Student: The target is a MarR family transcriptional regulator from Burkholderiaceae: MKKKLARHKGQAVARAILDMDWQWSSHFGDLGLNDLNYSDLFCRMWVEPEDDFAKTALYEFMPGVSRRTAVRYVQELIDAGWLLETGSEADRRIKRVSLAVSIEERLEQFLAYVHQRFATLD

The starting nanobody, numbered sequentially along its chain, is: QVQLQESGGGLVQAGGSLRLSCAASGTTLSNYNAGWYRQAPGKERELVAGINTGDIEFYADSVKSRFTISRDNAKNTVYLQMNSLKPEDTAVYYCAAIRSRYNGSMYWGQGTQVTVSS

Backbone model:
């Protein structure tokens, strides 16, 4: 026999997922970042222990697009000032990339909402 | 052809109240998530309040208990009731209509100035 999730529990989870999508759109849609590839990128950068990354690492954080598209997306974010590119102290030719403070603040607000929202599920 | 038109901004003393309205044309606003954003000079735009298509409300911590978002589907209008206004609430307020994350559509009003004097 297959176990089934109780219907009301599945409805509660589905509503939380819709609310999560709503909150992403609300926090990032005004920047034109209402796309799963940006949520993959930012959430993966947040999960890793490092504060900055090589660009090639960022390209791997968006597995749903081609490498060429990932290169373009990352550069567009840098050009817009939402990712910050800096040189390393050891070698200024080595460029590291981090989240801009404004993006960190938006992402923190989104993650706090989702954390609280999913904590209320039975 | 979706158009949003905000109204109700103005000058008010601290502790006062204002009600912002956002009337939509060219669409049925109840099919959208709606939000109010604000931007003060020299600051990043911030989400103030939101209401989804299921009428679930969201509020930024800075305005909780003081601001109330609501929707009147018969008038195709979203409201922001702002009570106990503070000088730090001074900003241009924008209404937005937001579809799903994948649709990418986000429609904006022109903004209305709210100025709270001390």
């Amino acid at each position: 026999m297959k176990k089934k999730l109780a219907r009301h529990k599945g409805q509660a989870v589905a509503r939380a997922i819709l609310d999560m999508d709503w909150q992403w759109s609300s926090h990032f849609g005004d920047l034109g970042l209402n796309d799963l590839n940006y949520s993959d990128l930012f959430c993966r950068m947040w999960v890793e222990p490092e504060d900055d990354f090589a660009k090639t690492a960022l390209y791997e954080f968006m597995p749903g697009v081609s490498r060429r598209t990932a290169v373009r997306y990352v550069q567009e974010l840098i050009d817009a000032g939402w990712l910050l590119e800096t040189g390393s102290e050891a070698d200024r030719r080595i460029k590291r990339v981090s989240l801009a403070v404004s993006i960190e603040e938006r992402l923190e607000q989104f993650l706090a909402y989702v954390h609280q929202r999913f904590a209320t599920l039975d | 052809q979706v158009q949003l038109q905000e109204s109700g901004g103005g000058l008010v003393q601290a502790g006062g109240s204002l009600r912002l309205s956002c009337a939509a044309s060219g669409t049925t606003l109840s099919n959208y998530n709606a939000g109010w954003y604000r931007q003060a000079p020299g600051k990043e735009r911030e989400l103030v309040a939101g209401i989804n298509t299921g009428d679930i409300e969201f509020y930024a911590d800075s305005v909780k208990s003081r601001f109330t978002i609501s929707r009147d589907n018969a008038k195709n209008t979203v409201y922001l009731q702002m009570n106990s206004l503070k000088p730090e609430d001074t900003a241009v307020y924008y209404c937005a209509a937001i579809r799903s994350r994948y649709n990418g559509s986000m429609y904006w009003g022109q903004g209305t100035q709210v100025t709270v004097s001390s």

All structures, and all gains, losses and neutral effects, are computational estimates rather than measurements.

The first step is S100W+R101F, in CDR3. Both original residues hydrogen-bond through their backbones to target N34, and R101 also forms a salt bridge with target D21 and rests against W24, N34 and L36. Is the pair tolerated without loss of affinity?

Tutor: No, predicted affinity falls sharply, so we keep the starting design. The variant has no reliable pose. Adjacent bulky aromatics may not fit here, but neither change can be blamed individually.

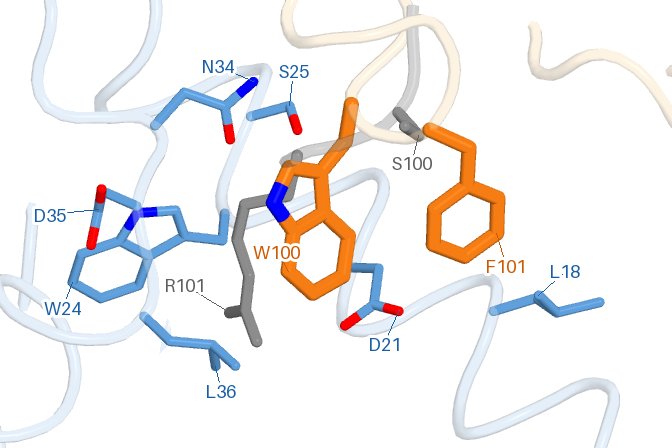
S100W+R101F is laid onto the earlier design's pose near target D21, W24, N34 and L36, with old side chains gray, new ones orange and target residues blue. Each close-up shows one of several predicted models, with close polar atoms joined by dashes; a bond that most other predictions lack is treated as absent in the text.

Student: In CDR2, N52 hydrogen-bonds to target D19 and lies against W22. With N52G, does the binder hold on any differently?

Tutor: Yes, its predicted hold weakens, and N52 stays. The pose is uncertain, but glycine has no side chain to supply either contact, which could explain the loss.

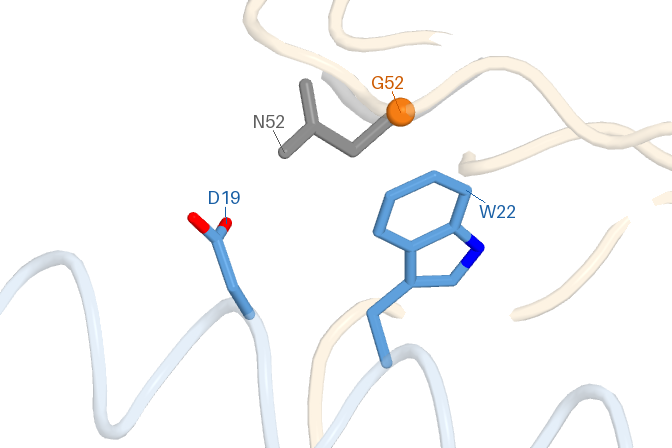
N52G is shown with target D19 and W22.

Student: In CDR3, I98 packs against target S25, which R99 only grazes. Does I98S+R99L weaken binding?

Tutor: Yes, in the prediction, so both are dropped. There is no trustworthy pose. Serine offers less packing surface than isoleucine, though the removal of arginine could also matter.

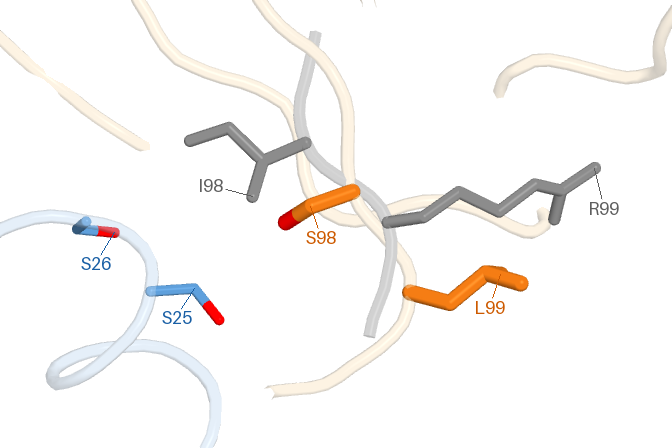
I98S+R99L is shown with target S25 and S26.

Student: F58, in CDR2, sits against target W22, Q23 and Y113. Does F58W make this a weaker binder?

Tutor: No, it is predicted to be stronger, and becomes the working design. Tryptophan keeps those contacts and adds target H27, so its broader ring probably covers this aromatic patch better. The gain comes even though binder R101 loses contact with target N34 and L36.

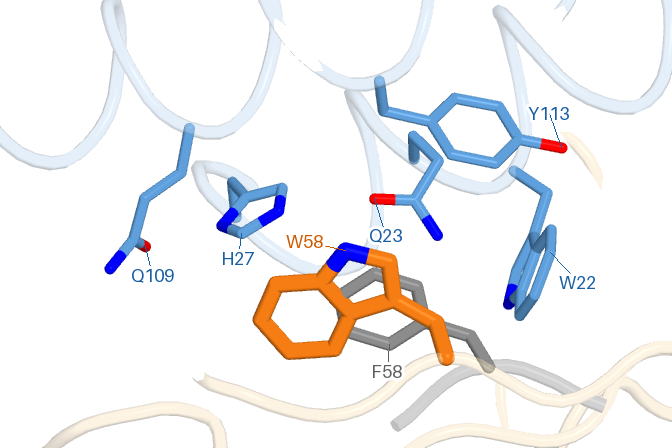
F58W is shown with target W22, Q23, H27 and Y113.

Student: I51, in CDR2, brushes target W22, while I98 now rests on target S26. Is I51L+I98V tolerated?

Tutor: No, computed affinity drops, and we keep both isoleucines. L51 remains peripheral, V98 meets target S25 instead, and binder S100 gains a backbone hydrogen bond to target N34. Less bulk at 98 may hurt, but this pair cannot establish that.

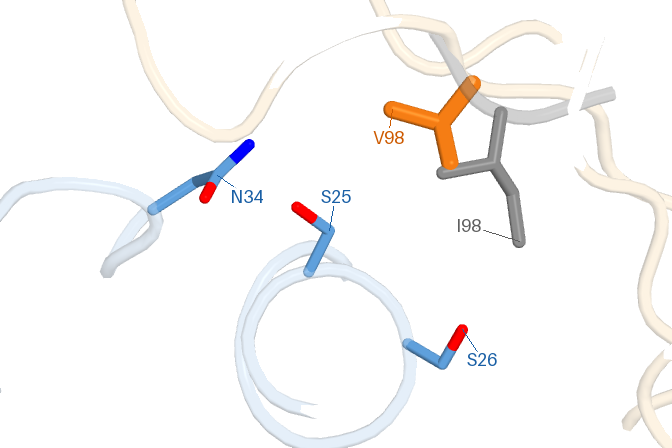
I98V, from I51L+I98V, is shown with target S25, S26 and N34.

Student: If I51V alone replaces that light contact with target W22, does the hold differ?

Tutor: Not really; the prediction is about the same, so I51 stays. Valine also just skims target W22, suggesting that this position contributes little directly. Binder R101 regains its backbone hydrogen bond to target N34 without evident benefit.

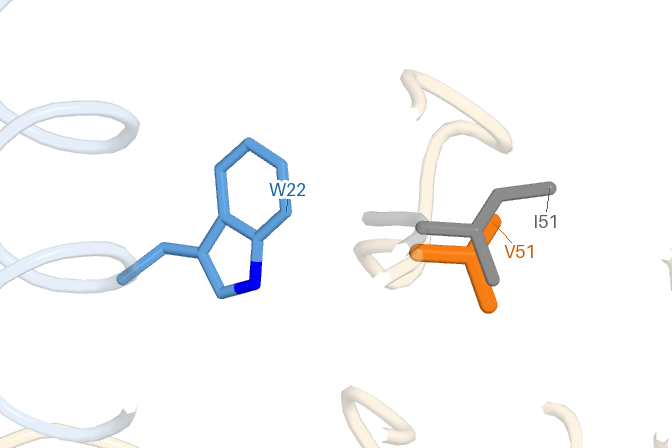
I51V is shown with target W22.

Student: G104, in CDR3, makes only glancing contact with target N34. Does G104F weaken binding?

Tutor: No, it strengthens predicted binding, and joins F58W in the working design. The ring lies against target S25, G29 and N34. Having no side chain, target G29 leaves helix surface exposed, and phenylalanine plausibly covers space that the binder's glycine left empty.

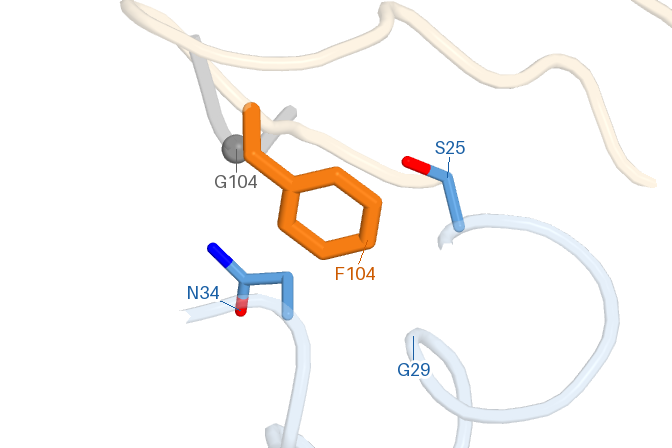
G104F is shown with target S25, G29 and N34.

Student: G50, in CDR2, hardly reaches target W22, and M106, in CDR3, lies over target G29 and D30. Does G50D+M106V give a weaker binder?

Tutor: Yes, far weaker by prediction, so neither is kept. D50 contacts target W22 and hydrogen-bonds to it and S26, while V106 only grazes target G29. Burying a charge may cost more than those bonds repay, and the shorter valine gives up packing. Either change could be responsible.

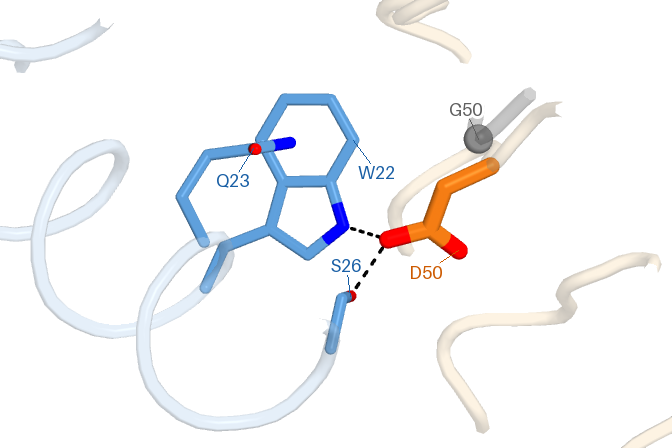
G50D, from G50D+M106V, is shown with target W22, Q23 and S26.

Student: R101 currently touches target L36 and D21, forming a salt bridge with the latter. Is R101P tolerated?

Tutor: Yes, with predicted affinity essentially unchanged, though R101 stays. Proline scarcely reaches target D21, so the salt bridge seems dispensable, perhaps because water competes for it. Its loss alone is therefore unlikely to explain the result of S100W+R101F.

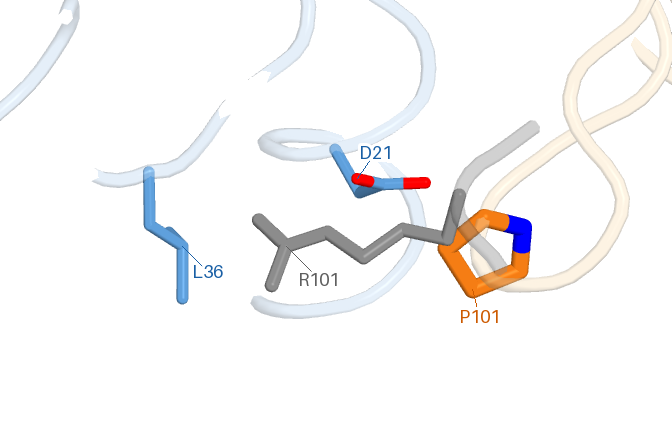
R101P is shown with target D21 and L36.

Student: I56, in CDR2, lightly touches target W22. Does I56K alter the hold?

Tutor: Not appreciably in the prediction, so we retain I56. Lysine packs against target W22 and forms a salt bridge with D19, but also approaches the positively charged target R117. Attraction and repulsion may cancel.

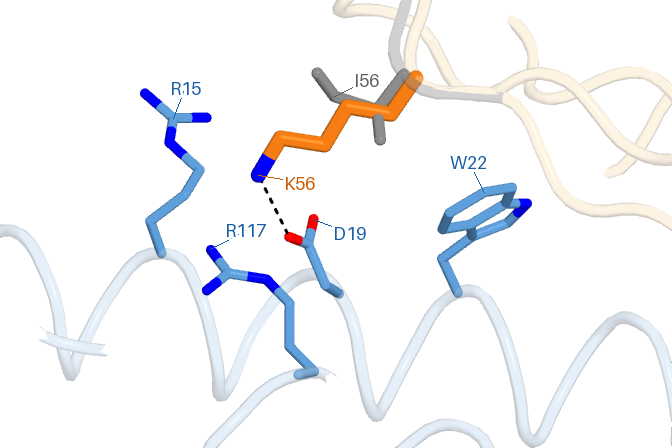
I56K is shown with target R15, D19, W22 and R117.

Student: In CDR3, I98 rests on target S26, and S105 has no lasting target contact. Does I98F+S105T weaken binding?

Tutor: No, modelled binding improves, and both enter the working design. F98 spans target W22, S25 and S26, while T105 still makes no steady contact. Binder R101 also recovers its contacts with target N34. The ring's wider coverage is the likelier cause, though this step does not separate the changes.

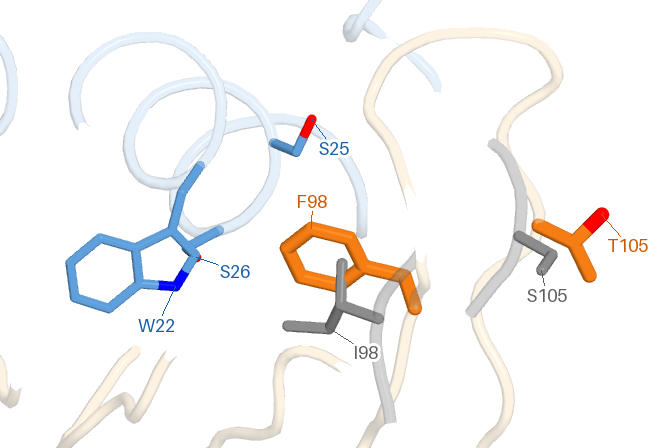
I98F+S105T is shown with target W22, S25 and S26.

Student: G50 still only skims target W22. Does G50Y make a weaker binder?

Tutor: Yes, the predicted loss is large, and glycine stays. Tyrosine meets target Q23 and S26, but binder I56 and W58 both lose their packing against target W22. It seems to crowd out useful neighbours. Together with the G50D variant, this suggests there is little room here.

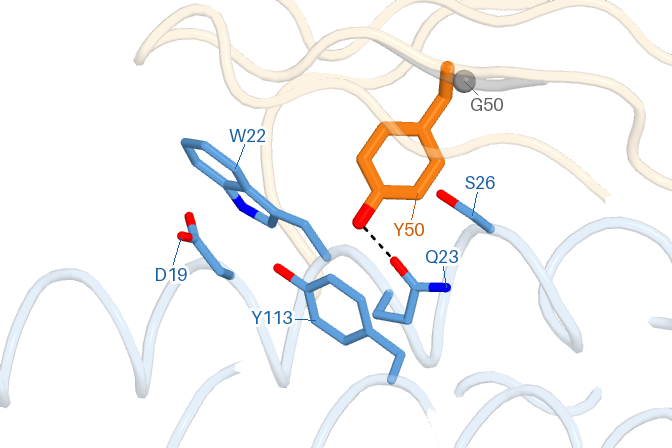
G50Y is shown with target D19, W22, Q23, S26 and Y113.

Student: W58 now covers target W22, Q23, H27, Q109 and Y113, and F104 covers target S25, G29 and N34. Is W58Q+F104E tolerated?

Tutor: No, predicted affinity declines, so both rings remain. Q58 still touches target W22 and hydrogen-bonds to Q23 and S26, but E104 barely reaches target N34. Binder framework residues R45 and L47 also lose packing. The new polar contacts apparently cannot replace the lost coverage, though each change's share is unknown.

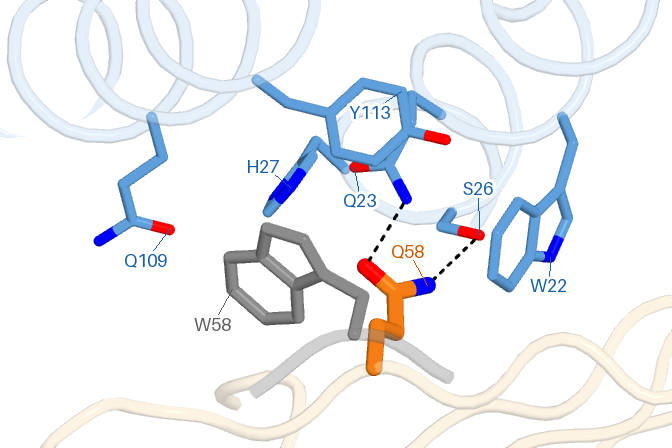
W58Q, from W58Q+F104E, is shown with target W22, Q23, S26, H27 and Y113.

Student: I56 now packs against target W22. Does the binder hold on differently with I56V?

Tutor: Not really; the computed hold is similar, and I56 stays. Valine preserves that contact. Since lysine also reaches target W22, a modest stretch of hydrocarbon may be all this position needs.

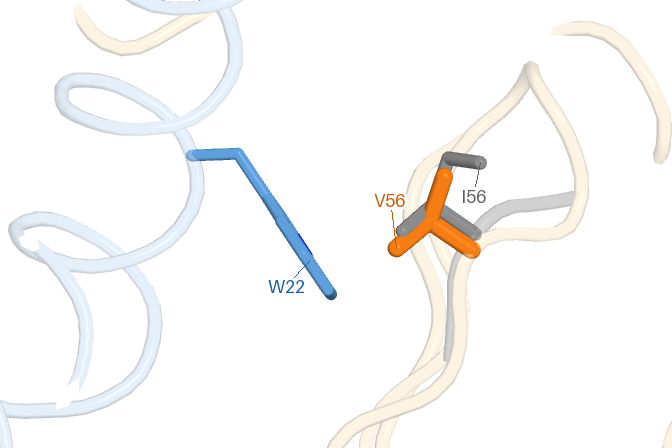
I56V is shown with target W22.

Student: W58 spans the target patch from W22 to Y113. Does W58V alone weaken binding?

Tutor: Yes, predicted binding weakens, so we keep tryptophan. Valine still meets target W22, Q23 and Y113 but misses H27 and Q109. Binder Y37 and L47 also lose packing against target D30 and S26, respectively. Being hydrophobic seems insufficient here without the breadth of a large ring.

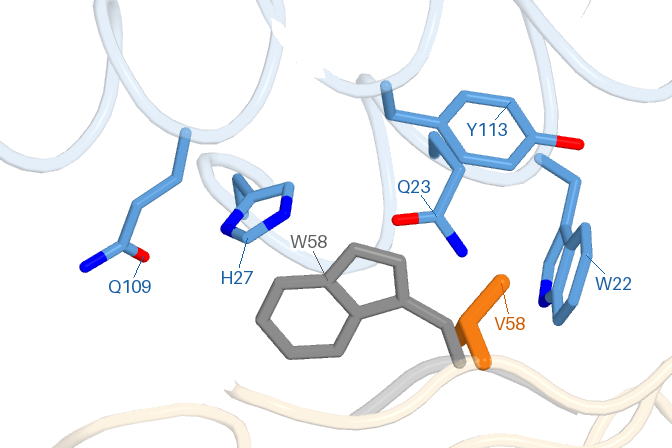
W58V is shown with target W22, Q23, H27, Q109 and Y113.

Student: F98 lies across target W22, S25 and S26. Does F98L make this a weaker binder?

Tutor: Yes, it is expected to be weaker, and F98 stays. Leucine retains only target S25, and binder R101 loses its contacts with target N34. With T105 unchanged, this isolates a preference for phenylalanine over leucine, probably because the ring reaches farther along the helix.

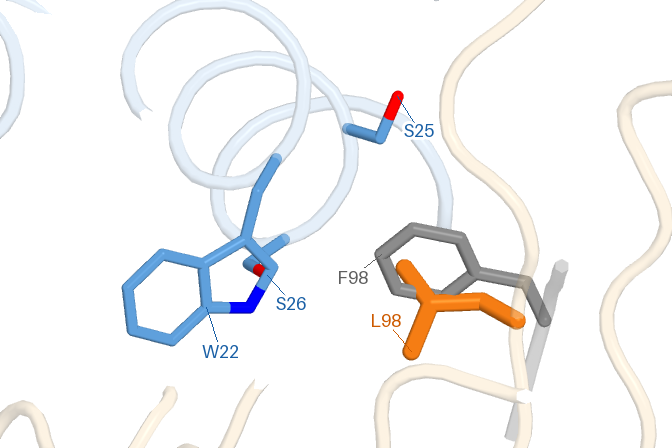
F98L is shown with target W22, S25 and S26.

Student: Which design comes out best overall?

Tutor: The one carrying F58W+I98F+G104F+S105T, which has a confidently modelled interface and is predicted to bind far better than the start: QVQLQESGGGLVQAGGSLRLSCAASGTTLSNYNAGWYRQAPGKERELVAGINTGDIEWYADSVKSRFTISRDNAKNTVYLQMNSLKPEDTAVYYCAAFRSRYNFTMYWGQGTQVTVSS

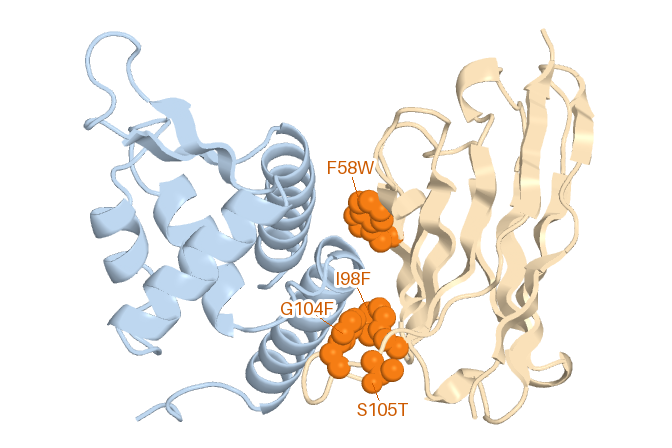
The whole final complex is shown with the target pale blue, the binder pale orange and the side chains that differ from the start as orange spheres.

Student: What does this target want from a binder?

Tutor: The predictions favor broad aromatic coverage of the target helix from W22 to D30. On the binder, that means tryptophan at 58, reaching target W22, H27 and Y113, phenylalanine at 98 over target W22, S25 and S26, and phenylalanine at 104 over target S25, G29 and N34.

They also favor keeping binder N52 for its hydrogen bond to target D19, and glycine at 50 to leave room around target W22. Binder framework residues Y37, R45, L47 and W108 contact the same helix, with R45 pairing with target D30, but their preferences are untested. Binder M106 packs there too, and is changed only as part of a pair.

Binder positions 51, 56 and 101 accept the single substitutions tried, without predicted gain. The things to avoid are bulk or, more tentatively, charge at 50, smaller side chains at 58 and 98, and paired aromatics at 100 and 101. Extra hydrogen bonds or salt bridges do not by themselves signal better predicted binding; the gains come with rings that extend the packing while leaving room for their neighbours.